Mutating an antibody against 6-phosphogluconolactonase

The target is 6-phosphogluconolactonase from Streptomyces, possibly a single domain of it: MRFDLVHLGLGPDGHTASLVPRDPVLEVSDRLVALTTPYMGHQRMTLTYPALARAQQVLWLITGADKREPLSRLVAGDRSIPAGRVEAAASLVLADAAAGQGPARVDAQSPARP

The starting antibody Fv, with heavy and light chains each numbered sequentially, is: VH: QVQLQQPGTDLVKPGASVKLSCKASGYNVTNSQMHWVKQRPGQGLEWIGNISFKNSYINQNEKFKNKATLTVDKSSSTAYMHLSSLTSEDSAVYYCAIDKPARDYWGQGTTLTVSS VL: DIVMTQSQKFMSTSVGDRVSVTCKASQNVEQTFAWYQQKPGQSPKALIYSAINRYSGVPDRFTGSGSGTDFTLTISDVQSEDLTEYFCEQGLRTPNTFGGGTKLEIK

Predicted complex (target, then binder):
Amino acid sequence: MRFDLVHLGLGPDGHTASLVPRDPVLEVSDRLVALTTPYMGHQRMTLTYPALARAQQVLWLITGADKREPLSRLVAGDRSIPAGRVEAAASLVLADAAAGQGPARVDAQSPARP
Amino acid sequence: QVQLQQPGTDLVKPGASVKLSCKASGYNVTNSQMHWVKQRPGQGLEWIGNISFKNSYINQNEKFKNKATLTVDKSSSTAYMHLSSLTSEDSAVYYCAIDKPARDYWGQGTTLTVSS
Amino acid sequence: DIVMTQSQKFMSTSVGDRVSVTCKASQNVEQTFAWYQQKPGQSPKALIYSAINRYSGVPDRFTGSGSGTDFTLTISDVQSEDLTEYFCEQGLRTPNTFGGGTKLEIK
Repeated sequence: MRFDLVHLGLGPDGHTASLVPRDPVLEVSDRLVALTTPYMGHQRMTLTYPALARAQQVLWLITGADKREPLSRLVAGDRSIPAGRVEAAASLVLADAAAGQGPARVDAQSPARP
Repeated sequence: QVQLQQPGTDLVKPGASVKLSCKASGYNVTNSQMHWVKQRPGQGLEWIGNISFKNSYINQNEKFKNKATLTVDKSSSTAYMHLSSLTSEDSAVYYCAIDKPARDYWGQGTTLTVSS
Repeated sequence: DIVMTQSQKFMSTSVGDRVSVTCKASQNVEQTFAWYQQKPGQSPKALIYSAINRYSGVPDRFTGSGSGTDFTLTISDVQSEDLTEYFCEQGLRTPNTFGGGTKLEIK
């Protein structure tokens, strides 16, 4: 089974779906749907990274100033936030003005060669 | 079993530079990020930054922007932190750490002494 | 930077007691919050992630609670090995920041 288009949001902590930071669900590779540990007092069902990888296209729908930092990290390819690990054949970001102000990028501009 | 191996001590002169290493073993580093944390004697913990093994993307504490340079060598599963223009303020224990889901792992720390 | 404040640097307790260590963030960090333990001469050890979840191998007597700005680590049935230092951390906004620490001492 594959998806033509998946719509994803972005949490202030960089989570997407219910792929929350540090949760064991981030390492699930053998199922398309899994449960998180309790988050805000409740377990959540989420699509896993394998499930999201079946999408032909991902559309990111992102609003609010509290998303400015995680959005800049997502766009920069920061894999330390859960959203940054989503791998799809194509993706498009739609953001409002509050989220979409030009982020300052802090990364190595040269190859990571010591 | 996951291990982060750091050299135990390093002694350097003021004004010099040093490159601290952290070798990861026991897991596939590709999807992990290496964090670096400073702890001066009798003081708390300061987060220096992290770096992704996969694409070398860096999140760094602005306080350390001109002090620390983070790199990784994916083929040897080793992360490096280069500290420049050393002063006595840089004498500290430097930890590397990874945040794996449901468990964290820390190196034993490198004690850096900058002697005048 | 988000300031993490542990208002009590030292707390006295006895083995078998219940003790609560508090941490206050200068702004809302939601549940992007962790507790660490550090024994003298050792690296930190994470106890709690996402404010309430125990890391693997952490005894049930450690309980995290709170969200937003006010967080608590509760240790029930304190053991002698628990008489050490505890730090909070937020990871919502760069740079990650730690509290100043709370040392638990024997009463």

Every structure here is predicted, and every verdict on binding is computed from those predictions rather than measured.

Variant 1. We begin with heavy Lys54→Tyr/heavy Tyr57→Asn/light Arg93→Tyr, which ranks lower than the starting design, our baseline. In CDR-H2, Lys54 gives up a salt bridge to target Glu87, while Asn57 hydrogen-bonds to target Arg73 and Asp78. In CDR-L3, Tyr93 lacks the arginine's bonds to the backbone of target Pro12 and Asp66. The pose shifts, and the new bonds apparently fail to make up for the old.

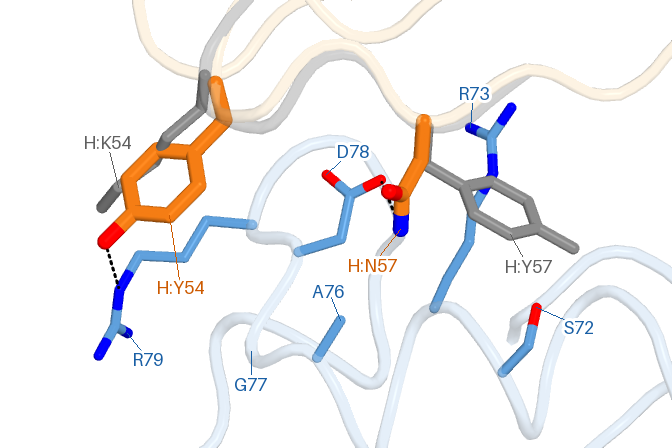
Heavy Tyr57→Asn/heavy Lys54→Tyr near target Arg73, Asp78 and Arg79, with the old binder laid onto the new pose, old side chains gray, new ones orange and target residues blue. Throughout, dashed lines are the polar contacts of just the one model drawn; the text follows the consensus of the predictions, so the two can differ.

Variant 2. With heavy Tyr57→Lys/light Gln31→Leu/light Thr32→Lys, predicted binding is far weaker. In the baseline, heavy Tyr57 rests against target Ala76 and Asp78, and in CDR-L1 Gln31 bonds to the backbone of target Met40 while Thr32 grazes target Asp13. Leucine's side chain cannot form that bond, but the variant cannot be placed reliably, so its contacts are unknown.

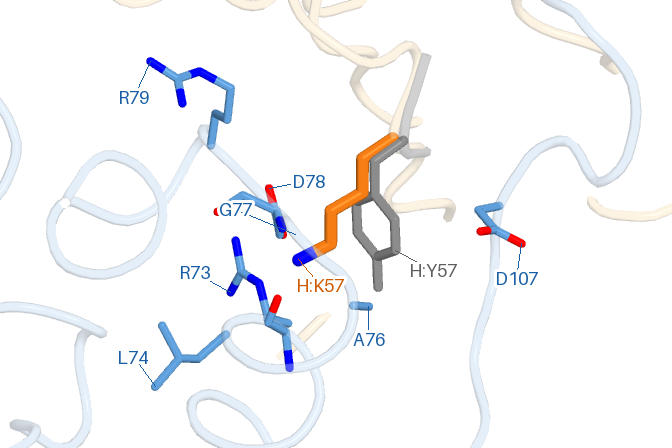
Heavy Tyr57→Lys near target Ala76 and Asp78, with the variant laid onto the earlier design's pose.

Variant 3. Next is heavy Tyr57→Arg/light Tyr49→Phe/light Thr94→Ser, and the modelled interface deteriorates. Heavy Arg57 meets the same target residues as the tyrosine, forming no salt bridge with Asp78. Light Phe49, in the framework, stays against target Arg22 and adds Asp23. Light Ser94 keeps a backbone hydrogen bond to target Glu69 but loses the side-chain one. No single culprit stands out.

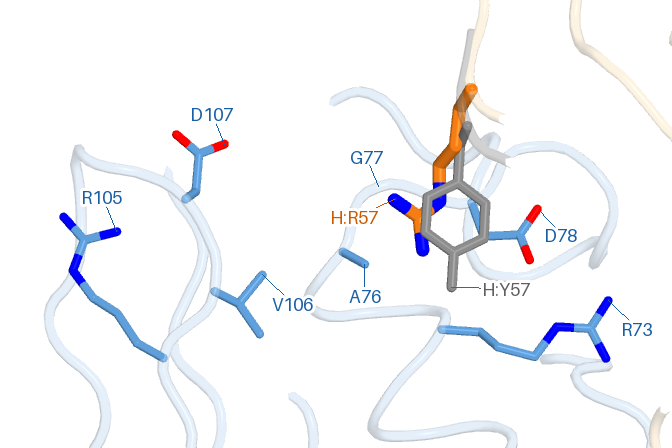
Heavy Tyr57→Arg near target Ala76, Gly77 and Asp78.

Variant 4. Light Leu92→Phe/light Thr94→Ile, both in CDR-L3, ranks about level with the baseline, which we keep. Phe92 covers target Pro12 and Asp13 just as leucine does. Ile94 has no hydroxyl for target Glu69, but retains the backbone bond and leans on target Arg73. The threonine's side-chain bond therefore seems dispensable, at least in this pairing.

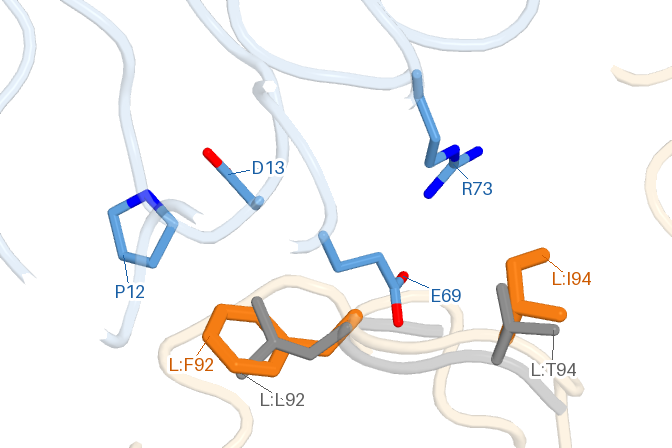
Light Leu92→Phe/light Thr94→Ile with target Pro12, Asp13, Glu69 and Arg73.

Variant 5. Heavy Asn55→Phe/heavy Asp99→Glu gives weaker predicted binding. Phe55 trades a hydrogen bond to the backbone of target Gly77 for contact with target Arg79. In CDR-H3, Glu99 preserves the salt bridge to target Arg22, but light Tyr55 loses its bond to that arginine. The cost could lie in the missing amide or in the longer acid crowding the site.

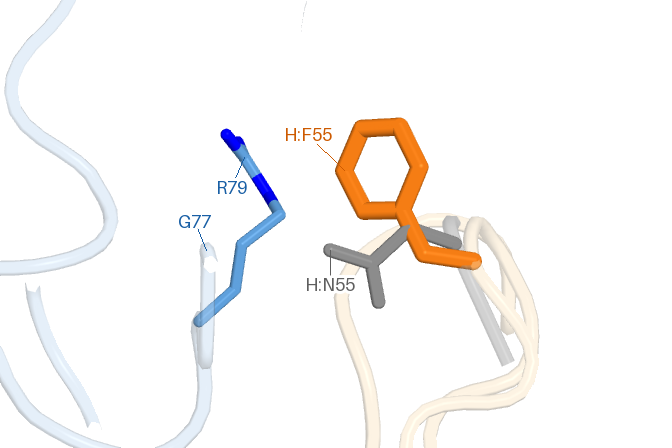
Heavy Asn55→Phe beside target Gly77 and Arg79.

Variant 6. Heavy Asn50→Ser/light Asn53→Asp ranks lower. Heavy position 50 loses its faint contact with target Ser80, and heavy Asn59 stops bonding to that serine. Light Asp53, in CDR-L2, only brushes target Thr37 and Pro38, as asparagine does, so its charge finds no partner. These small changes explain the result only weakly.

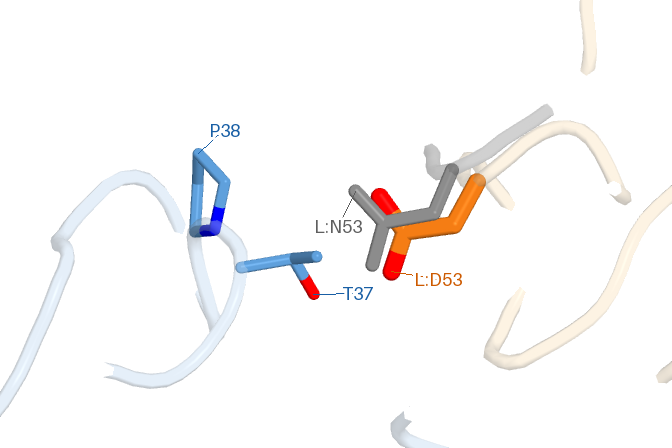
Light Asn53→Asp beside target Thr37 and Pro38.

Variant 7. Light Ala34→Ser/light Tyr55→Trp/light Glu89→Asn leaves predicted binding essentially unchanged, and the baseline stands. All of these positions face target Arg22. Ser34 remains marginal, Trp55 replaces a hydrogen bond with packing, and Asn89 abandons a salt bridge. Perhaps the larger ring compensates, or the charge pairing from heavy Asp99 is enough.

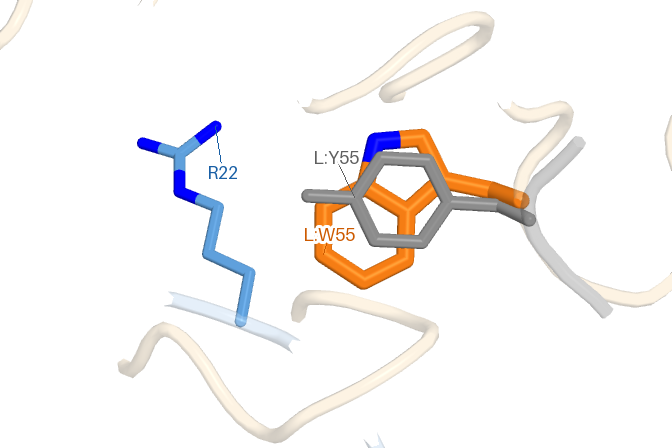
Light Tyr55→Trp beside target Arg22.

Variant 8. Under heavy Tyr57→Asp/light Leu92→Ile, the modelled interface deteriorates. Light Ile92 keeps leucine's contacts with target Pro12 and Asp13. Heavy Asp57, however, scarcely reaches target Ala76 and Gly77, and heavy Asn55 loses its bond to the Gly77 backbone. A short acid is plausibly a poor substitute for tyrosine here, especially near target Asp78.

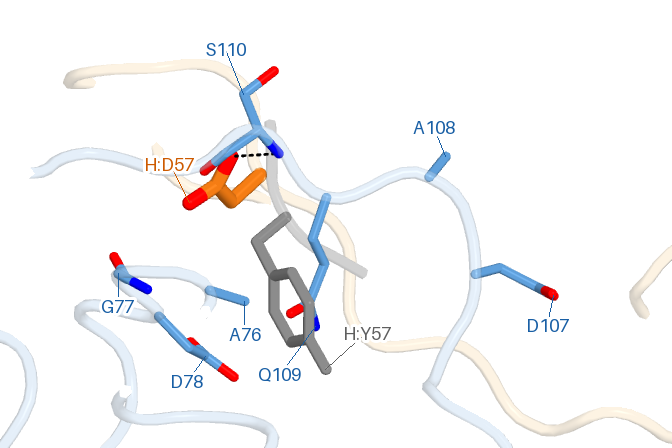
Heavy Tyr57→Asp near target Ala76, Gly77 and Asp78.

Variant 9. Heavy Gln33→Asp/heavy Ala102→Gly ranks higher and becomes the baseline. Asp33, in CDR-H1, still lies against target Ser80, though its charge sits close to target Asp78. In CDR-H3, Ala102 has no lasting contact, whereas Gly102 forms a backbone-to-backbone hydrogen bond with target Arg22. Glycine's flexibility may let the loop settle closer. That is the more obvious explanation, but the mutations are not tested separately.

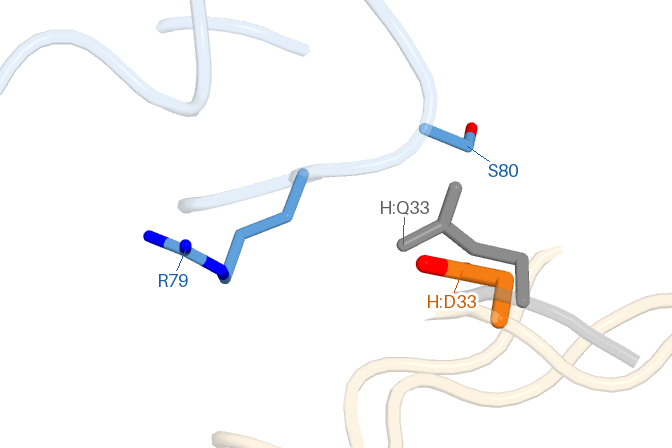
Heavy Gln33→Asp beside target Arg79 and Ser80.

Variant 10. For heavy Lys100→His/heavy Gly102→Tyr, predicted binding is weaker. Lys100 forms a salt bridge with target Glu27, which the shorter, mostly neutral histidine does not maintain. Tyr102 touches target Pro24 but forfeits the backbone bond to target Arg22. The added ring seems a poor exchange for those polar contacts.

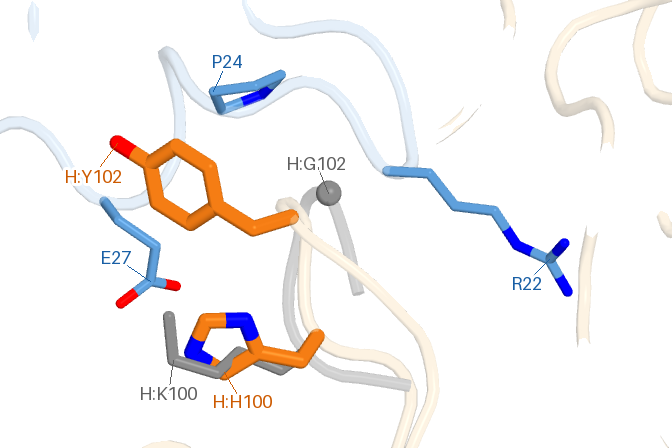
Heavy Gly102→Tyr/heavy Lys100→His with target Arg22, Pro24 and Glu27.

Variant 11. With heavy Asp104→Phe/light Ile52→Glu/light Asn96→Tyr, the modelled interface improves, and we carry all three forward. Neither heavy Asp104 nor light Asn96 holds the target steadily. Now Phe104 lies against target Arg22, and Tyr96 reaches out to hydrogen-bond with target Arg73. Aromatic rings generally suit arginine's flat, charged end. Light position 52 stays peripheral, moving from target Pro38 toward Tyr39 and Met40, so the new aromatics are the likelier contributors.

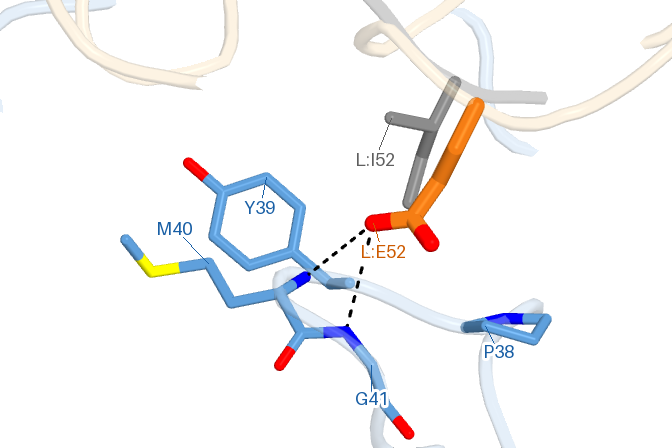
Light Ile52→Glu near target Pro38, Tyr39 and Met40.

Variant 12. Heavy Tyr57→Lys/light Arg93→Tyr ranks far lower. Heavy Lys57 keeps contact with target Asp78, without a salt bridge, and lets go of Ala76. Light Tyr93 merely skims target Pro12, Asp66 and Glu69, where arginine anchors itself to the backbone. Heavy Phe104 also slips off target Arg22. Each mutation has already appeared in a lower-ranked variant, which casts suspicion on both.

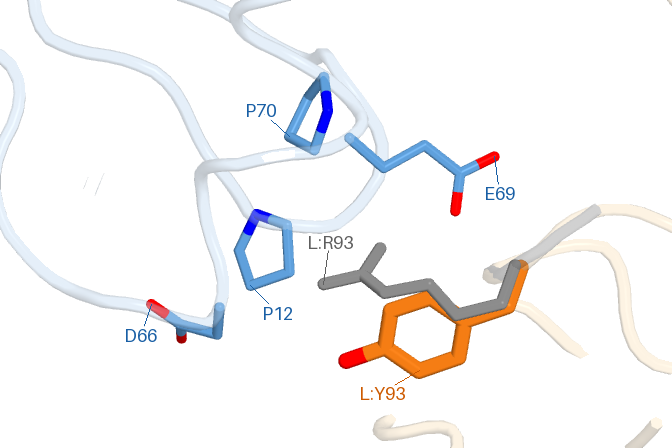
Light Arg93→Tyr near target Pro12, Asp66 and Glu69.

Variant 13. Light Tyr49→Arg, on its own, gives stronger predicted binding and a new baseline. The tyrosine lies along target Arg22 and hydrogen-bonds to target Thr37. Arginine does the same, and adds a salt bridge to target Asp23 and a hydrogen bond to target Tyr39. Here we can credit the mutation itself, and a long, positive side chain with several donors appears to suit this acidic, polar patch.

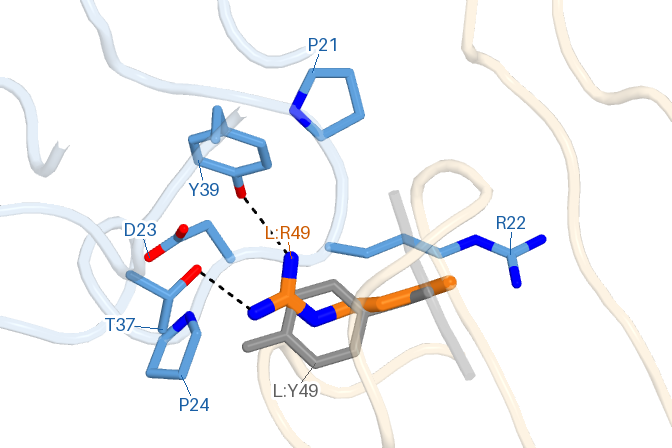
Light Tyr49→Arg with target Arg22, Asp23, Thr37 and Tyr39.

Variant 14. Heavy Ser52→Gly/light Ala34→Gly ranks about the same and is not adopted. Heavy Ser52 only grazes target Arg79, as light Ala34 does target Arg22, and the glycines make no lasting contact. Heavy Asp99 also loses its salt bridge to Arg22, again suggesting that this arginine can spare one of its acidic partners.

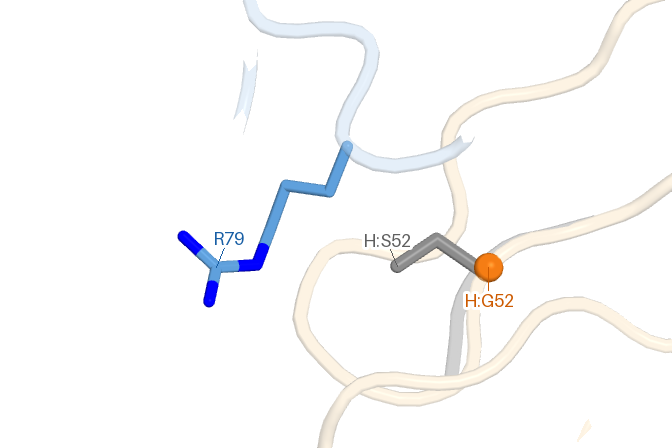
Heavy Ser52→Gly near target Arg79.

Variant 15. With light Phe33→Val/light Arg49→Tyr/light Leu92→Phe, the modelled interface deteriorates sharply. Tyr49 rests against target Arg22, Asp23 and Pro24 without arginine's polar bonds, and heavy Pro101 and Phe104 both leave Arg22. Light Phe92 keeps leucine's contacts, as in variant 4. Light position 33 has no steady hold on the target either way, but shrinking it may unsettle the antibody's own packing.

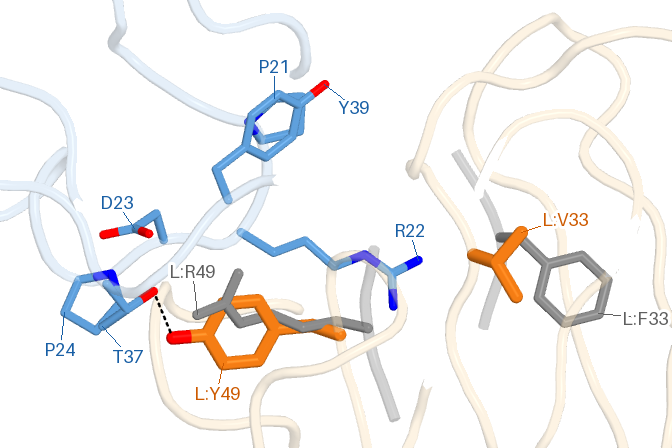
Light Arg49→Tyr/light Phe33→Val, shown with target Arg22, Asp23, Pro24, Thr37 and Tyr39.

Variant 16. Heavy Phe104→Asp/light Arg49→Tyr restores two starting residues, and predicted binding is weaker. Heavy Asp104 fails to engage target Arg22 despite its opposite charge. Light Tyr49 keeps the bond to target Thr37 but loses the Asp23 salt bridge and the Tyr39 bond. This agrees with variant 13, though it does not isolate the phenylalanine's share.

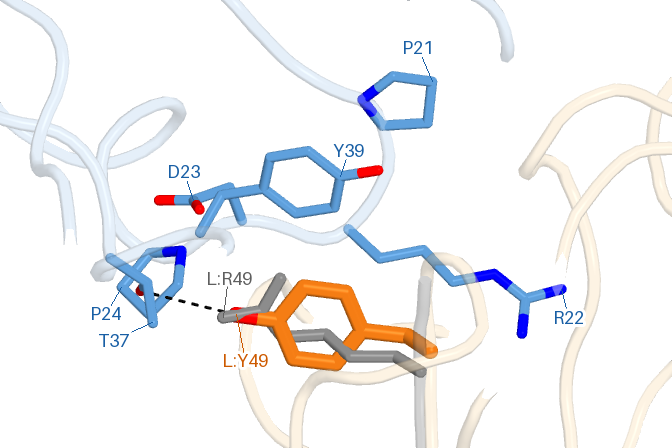
Light Arg49→Tyr with target Arg22, Asp23, Thr37 and Tyr39.

Variant 17. Heavy Asp33→Tyr/heavy Asn50→Thr/heavy Phe104→Ile ranks lower. Tyr33 removes the like-charge pairing with target Asp78 and lies against target Arg79 and Ser80, while Thr50 loses its slight touch on Ser80. Ile104 hardly reaches target Arg22, and heavy Pro101 and light Tyr55 lose their contacts with it too. A branched side chain may enclose that arginine less well than a ring.

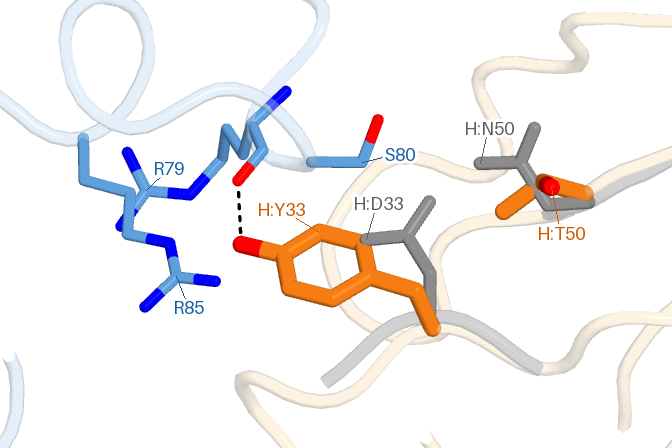
Heavy Asp33→Tyr/heavy Asn50→Thr near target Arg79, Ser80 and Arg85.

Variant 18. For heavy Tyr57→Phe/light Ser50→Lys, predicted binding is much weaker. Heavy Phe57 retains the tyrosine's contacts and adds target Gly77. Light Lys50, where serine simply touches target Tyr39, bonds to target Asp23, Thr37 and Tyr39. Meanwhile light Arg49 loses its salt bridge to Asp23, and heavy Gly102 and Phe104 lose their hold on target Arg22. The adjacent positive charges seem to compete, although the missing tyrosine hydroxyl may also matter.

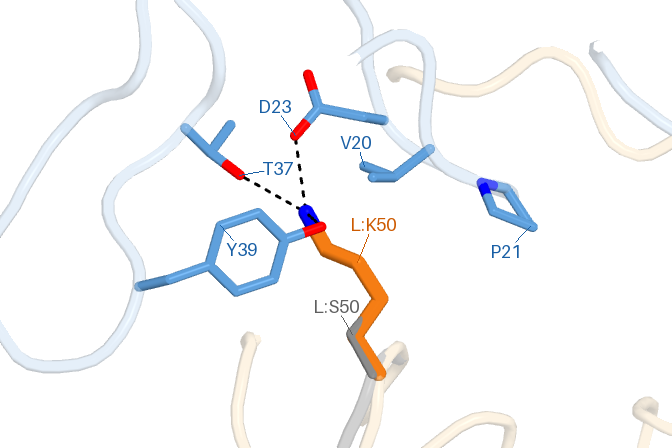
Light Ser50→Lys with target Asp23, Thr37 and Tyr39.

The best design is variant 13, which ranks far higher than the start and has a confidently predicted interface. It carries heavy Gln33→Asp/Ala102→Gly/Asp104→Phe and light Tyr49→Arg/Ile52→Glu/Asn96→Tyr.

Its sequence is: VH: QVQLQQPGTDLVKPGASVKLSCKASGYNVTNSDMHWVKQRPGQGLEWIGNISFKNSYINQNEKFKNKATLTVDKSSSTAYMHLSSLTSEDSAVYYCAIDKPGRFYWGQGTTLTVSS VL: DIVMTQSQKFMSTSVGDRVSVTCKASQNVEQTFAWYQQKPGQSPKALIRSAENRYSGVPDRFTGSGSGTDFTLTISDVQSEDLTEYFCEQGLRTPYTFGGGTKLEIK

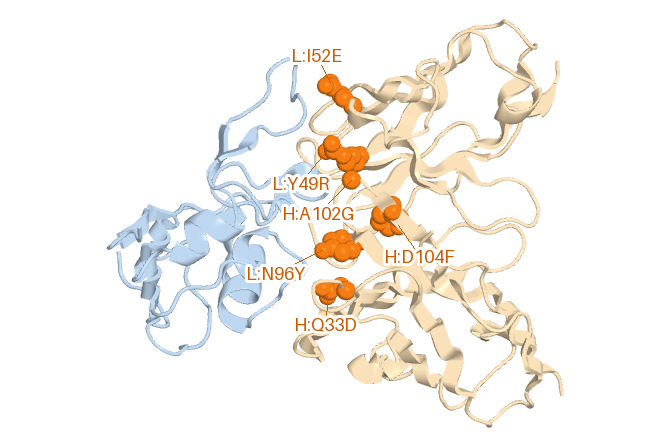
The whole final complex, with the target pale blue, the binder pale orange and side chains that differ from the start as orange spheres.

So what does this target want? The predictions favor enclosing target Arg22, with a flexible glycine at heavy 102 for the backbone bond and an aromatic ring at heavy 104. Heavy Asp99 and light Glu89 supply opposite charge, though each salt bridge is lost in a variant that holds its rank. The clearest preference is arginine at light 49, reaching target Asp23, Thr37 and Tyr39.

Around that center, the predictions favor lysine at heavy 100 for target Glu27, arginine at light 93 for the backbone of target Pro12 and Asp66, and tyrosine at light 96 for target Arg73. In CDR-H2, they favor keeping heavy Lys54 for target Glu87, Asn55 for the Gly77 backbone and Tyr57 against Ala76 and Asp78. Every variant replacing that tyrosine ranks lower, though each carries other mutations too.

With the same caution, the predictions discourage bulk at heavy 102, a smaller residue at light 33 and a second positive charge beside light Arg49. They favor reaching the target's unpaired polar groups while leaving the contacts around Arg22 in place.